Scientist: How does a small protein grip a surface where acidic and basic side chains mingle with histidines, asparagines and a few hydrophobic groups? The target is an EndoU domain-containing protein from Clostridium, and the binder is a 65-residue minibinder.

Target: TITVFPHAKPEIPSIETIPAERPKELGDNILWNSGNKTSYVKSISDLKNTDKFRSGALEHILEGELNARSKAVGFHYEGMPTAKGNIIPGTESVPNKFGVYTAKVEVNGVPKTANGGISSFYPKTWNAQDMVDEINQAYNNRAFKSGNEFYGYASTGLKIKMYIDSNTNKIISAFPDY

Starting binder: MAKLTEEEREAAMVAALFPNITAEELLLIFKKAGIRALDVLSAEDEEEKEEYKKILEKYLKKIRQ

Co-folded model of the target and the binder:
């Protein structure tokens, strides 16, 4: 959907640059200049439109990390080659109507212990750039909940929880509600 | 006045969540407990948030003794 600030950007996708799957309905021409989304996002440095993310946030979300007490935290996206997290086999839920699923996780071999060991995951149909774009969408429509917690909605209606740095308004972390 | 360090700004954000603890106290707590402000600020569920609250309260008592 075109916003109130329309652009005269190229609208013709390069079929040669979309080798695996047609871009999502979320404005193919908006993503045109970012190249093929699914086949070519190999690292966090390949991602576009990341200025709303605090340093470290994308690593937390996409790769997982061990916090200062050596507890596994983060890891909400499956498929990054740089992931430090793994889903524990046999623990994956059936996705909900938005494609969100849950699983027990470990990060660098350390099982998560909070929340029964469970993380929520963005849909399997999203590449990492889709995730960033949909988090940006949720950020743009965000509402305050409490403390530093906000929530917003992806274009698909998926509810995303966000923790925001109040000094910079940058995203500390963002993960699917389920 | 010198600009606040990133650690000081982060402690101030946590202090806003725990109004009975000053940012200066939080800096000491983080060092003694071996935790980061961002760990507290990004706790994703009620169990994790309660764990941090207990850690903060434990070390607050120690630094106020």

Colleague: It has to match that chemistry locally. Every structure here, and every gain, loss or tie in binding, is computed rather than measured.

Scientist: Does the binder mutation K49T leave binding unchanged?

Colleague: No, predicted binding falls sharply. In helix 4, K49 forms a salt bridge with target E149 and rests against Y163. Threonine is short and neutral, so it probably supplies neither contact, though the variant has no reliable bound structure.

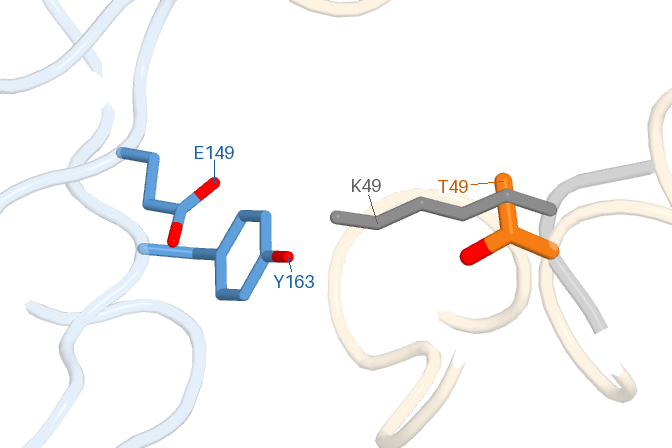
K49T beside target E149 and Y163, with the old side chain gray, the new one orange and target residues blue. Throughout, dashed lines are the polar contacts of just the one model drawn; the text follows the consensus of the predictions, so the two can differ.

Scientist: What do R36K, E44L and D45E together do to affinity?

Colleague: They greatly reduce predicted affinity. Among these loop residues, R36 pairs with target E65, D45 touches target N115, and E44 engages target H60, H76, K112 and F175. Leucine cannot replace glutamate's polar bonds, but with combined mutations and no dependable pose, blame is uncertain.

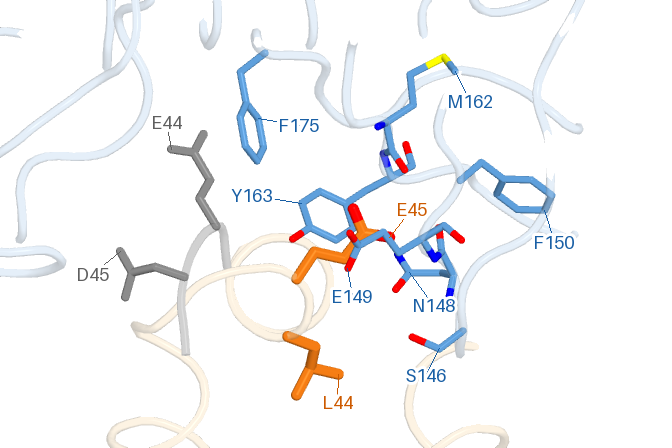
E44L and D45E laid onto the earlier pose, with target residues including E149, Y163 and F175.

Scientist: Tell me whether M13E with S42R binds better or worse than the running best.

Colleague: Better, by prediction, so both carry forward. In helix 3, S42 only grazes the target, whereas arginine lies against target H60 and I172 and forms a salt bridge with E65. In helix 1, E13 keeps methionine's contact with target D165 but brings like charges together. Arginine seems the likelier contributor, though this design cannot separate them.

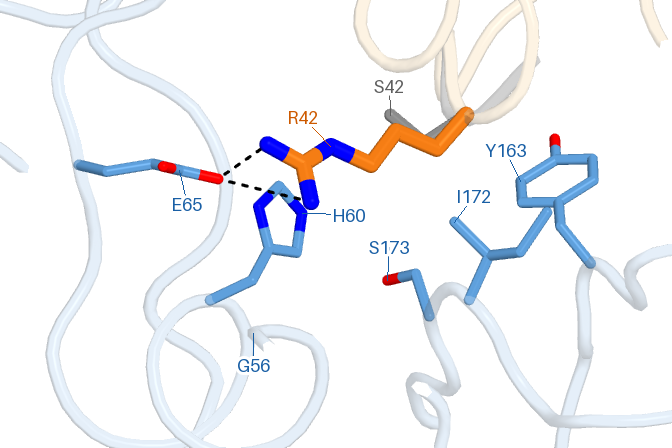
S42R with target residues including H60, E65 and I172.

Scientist: Do R36I, E44Y and D45L leave binding unchanged?

Colleague: No, modelled binding drops steeply, and the binder cannot be placed reliably. Removing these loop charges presumably costs the salt bridges to target E65 and K112, along with D45's hydrogen bond to the backbone of target N115.

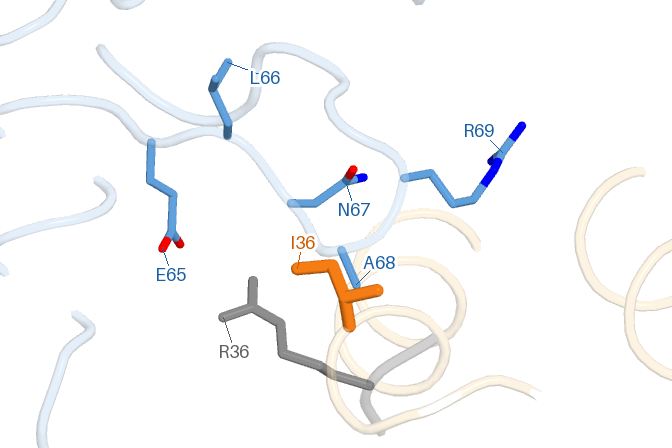
R36I laid onto the earlier pose, beside target E65 through R69.

Scientist: What does D45T alone do to affinity?

Colleague: It reduces predicted affinity. Threonine still touches target N115 but loses the hydrogen bond to its backbone, which may matter in this version of the binder.

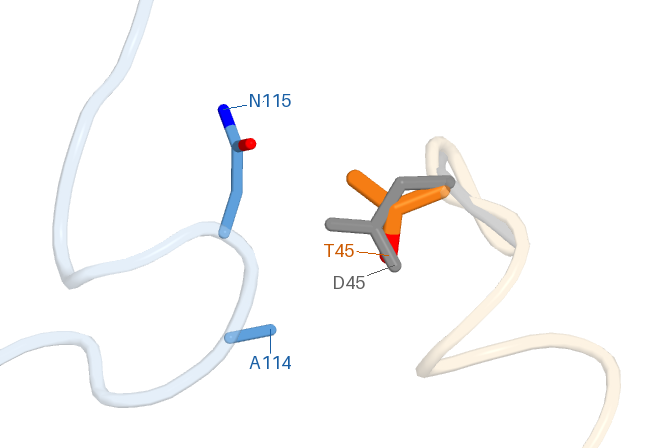
D45T beside target A114 and N115.

Scientist: Is D39S better or worse than the running best?

Colleague: Far worse in predicted binding, with no trustworthy pose. D39 in helix 3 sits against target N67 and hydrogen-bonds to the backbone of A68. Serine may be too short to hold that target segment.

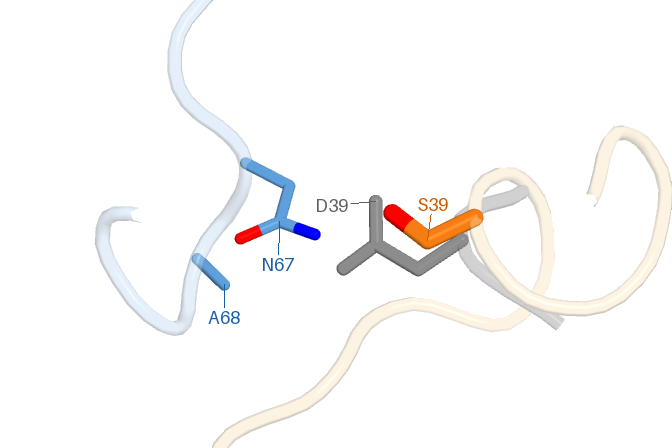
D39S beside target N67 and A68.

Scientist: Does E10L leave binding unchanged?

Colleague: No, computed binding goes up, and L10 is kept. This helix 1 position trades a salt bridge with target R54 for nonpolar contact, plausibly along the arginine's carbon chain. Binder E13 also gains a hydrogen bond to the backbone of target N167, so the benefit may be partly indirect.

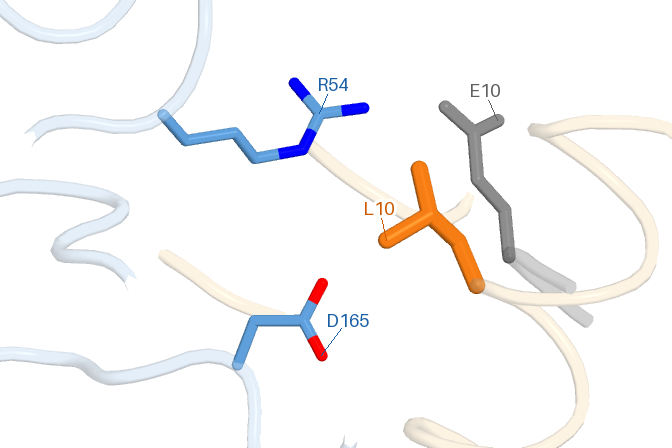
E10L beside target R54 and D165.

Scientist: What do L41V, E47A and K49E do to affinity?

Colleague: Expected affinity falls a long way. In helix 3, V41 keeps the backbone hydrogen bond to target N148 but no longer reaches I172. In helix 4, A47 loses a hydrogen bond to target N115, while E49 loses target E149 and Y163, perhaps through charge repulsion. Binder E13 and L17 each shed a contact too, so no single cause stands out.

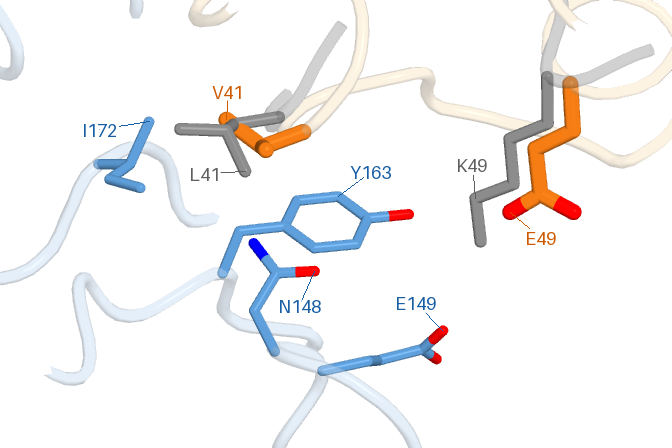
L41V and K49E with target N148, E149, Y163 and I172.

Scientist: Tell me whether D45T is better or worse now that the running best carries L10.

Colleague: Neither; predicted binding looks about equal, and D45 stays. Threonine again keeps contact with target N115 without the hydrogen bond. These contacts don't explain why the earlier penalty disappears.

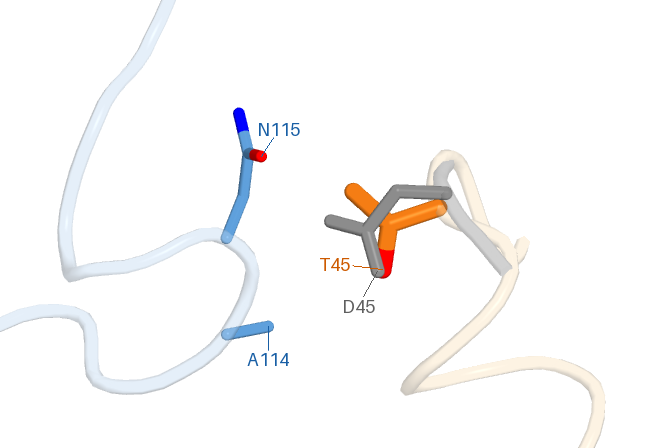
D45T with target A114 and N115.

Scientist: Do L10Q and L41Y leave binding unchanged?

Colleague: No, predicted binding goes far down, and no convincing complex emerges. Glutamine puts a polar group where leucine meets target R54, and tyrosine may be too bulky beside target I172. Either could contribute.

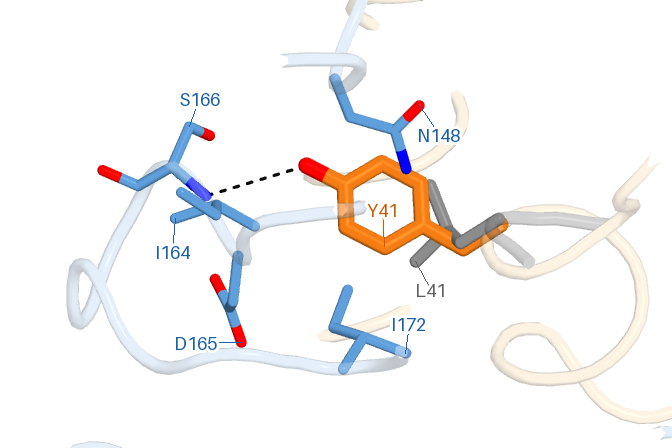
L41Y with target residues including N148 and I172.

Scientist: What do E6K, E13D and R42Q do to affinity?

Colleague: They cut computed affinity heavily. In helix 1, K6 loses the salt bridge to target R54. The shorter D13 keeps a hydrogen bond to target S166 but loses those to the S166 and N167 backbone. Q42 merely touches target H60, giving up E65 and I172. Both charge and reach probably matter.

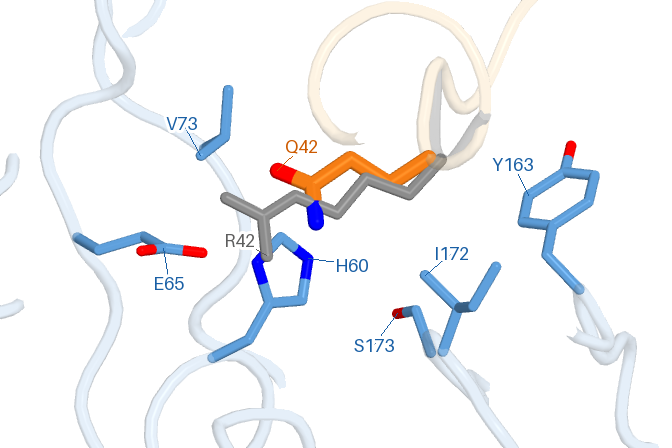
R42Q with target residues including H60, E65 and I172.

Scientist: Is R42I alone better or worse than the running best?

Colleague: Much worse, in the prediction. Isoleucine still contacts target H60 and I172, but the E65 salt bridge and H60 hydrogen bond vanish, as does binder K49's hydrogen bond to target Y163. That suggests packing cannot substitute for arginine's charged tip.

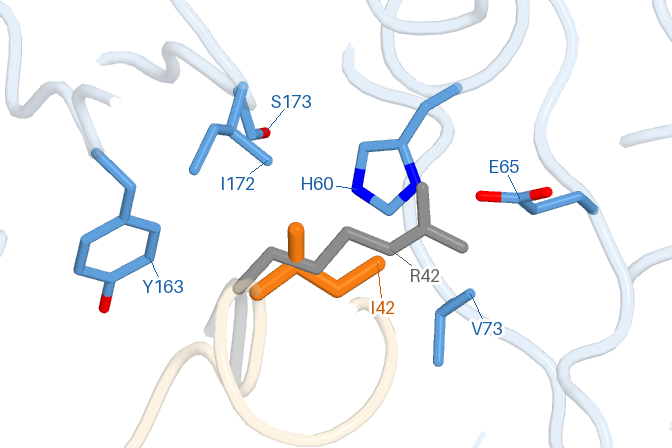
R42I with target residues including H60, E65 and I172.

Scientist: Do A12Y, V40I and D45T leave binding unchanged?

Colleague: No, predicted binding rises, and all three carry forward. Neither position 12 in helix 1 nor 40 in helix 3 steadily touches the target, before or after. T45 again loses the hydrogen bond to target N115, and binder E6 now lies near the like-charged target D165. The contacts don't explain the gain; the larger side chains might steady the binder's fold.

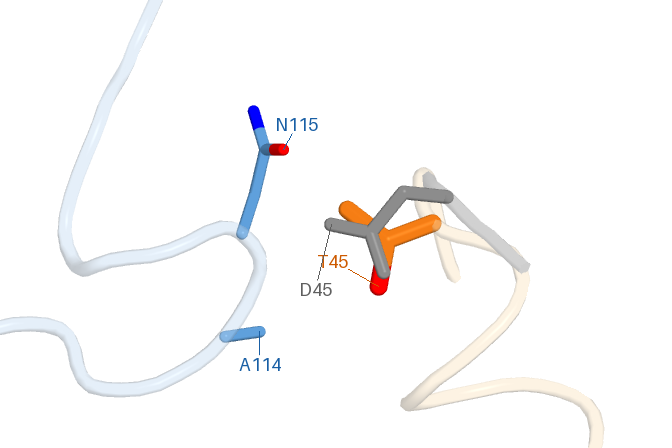
D45T next to target A114 and N115.

Scientist: What does L41K do to affinity?

Colleague: It lowers modelled affinity drastically, leaving the pose uncertain. Lysine would put a charge where leucine meets the hydrophobic target I172, probably a costly place to shed water.

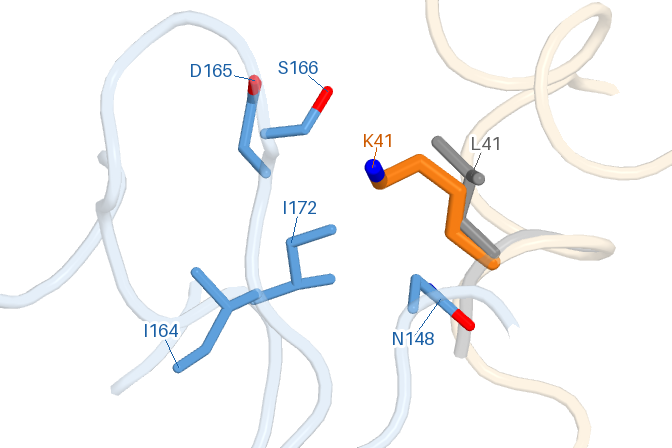
L41K laid onto the earlier pose, with target residues including N148 and I172.

Scientist: Tell me how a design with L10D, D39Q and A43I compares with the running best.

Colleague: It is predicted to bind far worse. L10 by now only brushes the target; D10 pairs with target R54 but sits near the acidic D165, and binder R9 loses its salt bridge to that aspartate. Q39 retains target N67 and A68, and loop residue I43 keeps the backbone hydrogen bond to target Y163. Disturbed charge pairing is possible, but the contacts hardly explain so large a loss.

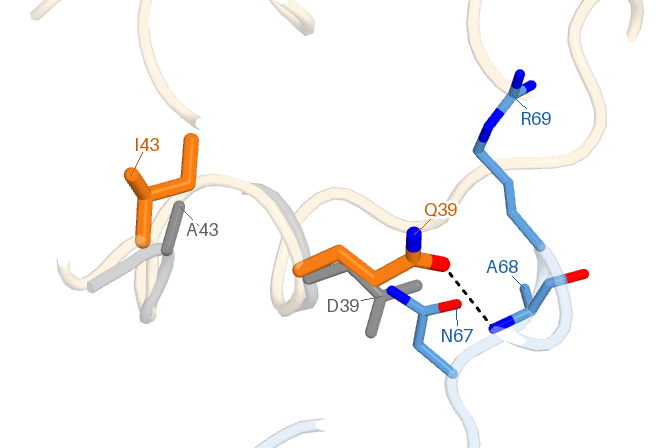
D39Q and A43I with target N67, A68 and R69.

Scientist: Do R36T and E47K leave binding unchanged?

Colleague: No, expected binding goes down. T36 scarcely reaches target A68, where arginine rests, and K47 loses the hydrogen bond to the backbone of target N115. Binder D39 and E51 also lose their bonds to target A68 and R69, respectively, suggesting a wider loosening.

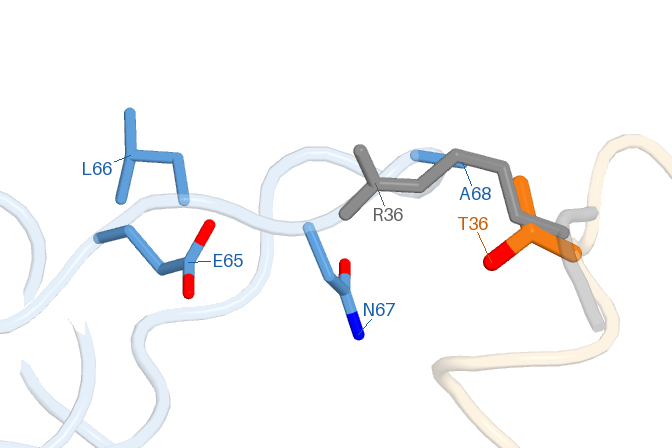
R36T beside target E65 through A68.

Scientist: What does E44L alone do to affinity?

Colleague: It reduces predicted affinity severely, with no credible pose. Leucine might still touch target F175, but cannot hydrogen-bond to H76 or pair with K112. This spot appears to need the carboxylate.

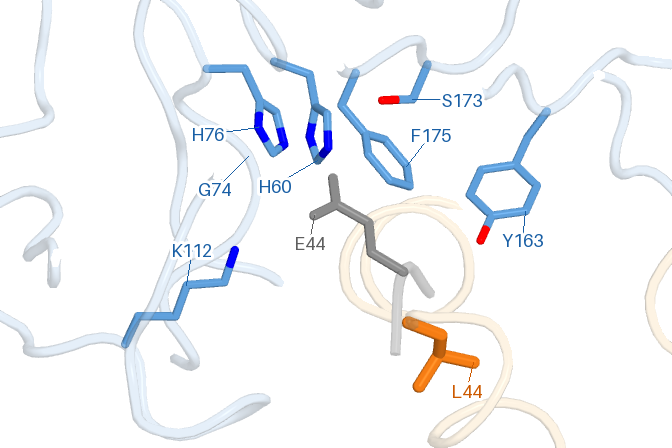
E44L laid onto the earlier pose, with target residues including H76, K112 and F175.

Scientist: Which design is best overall?

Colleague: The one carrying E10L, A12Y, M13E, V40I, S42R and D45T. It is predicted to bind far better than the start, with a confidently modelled interface.

Final binder: MAKLTEEERLAYEVAALFPNITAEELLLIFKKAGIRALDILRAETEEEKEEYKKILEKYLKKIRQ

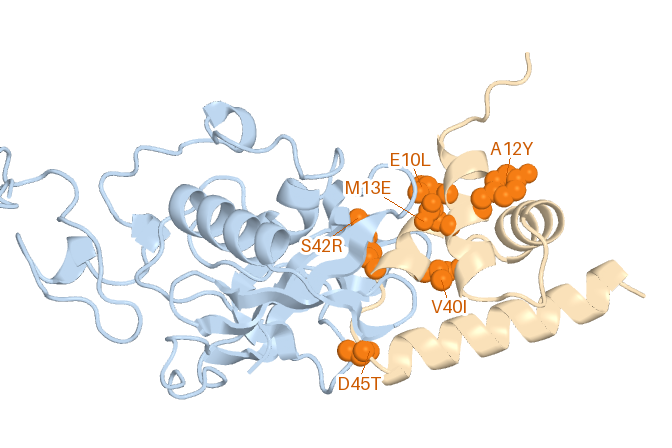
The final complex, with the target pale blue, the binder pale orange and side chains that differ from the start as orange spheres.

Scientist: So what does this target want from a binder?

Colleague: The predictions favor complementary charges with enough reach: binder R42 for target E65, binder E44 for target K112 and H76, and binder K49 for target E149 and Y163. They also favor aspartate at binder position 39 against target N67 and A68, and leucine at 41 against target I172. In helix 1, leucine is preferred to glutamate at 10, while E13's hydrogen bonds to target S166 and N167 look useful, though that evidence comes from combined mutations. Binder position 45 can take threonine, depending on its background. The predictions argue against neutralizing binder positions 42, 44 or 49, shortening 39, or putting a charge at 41.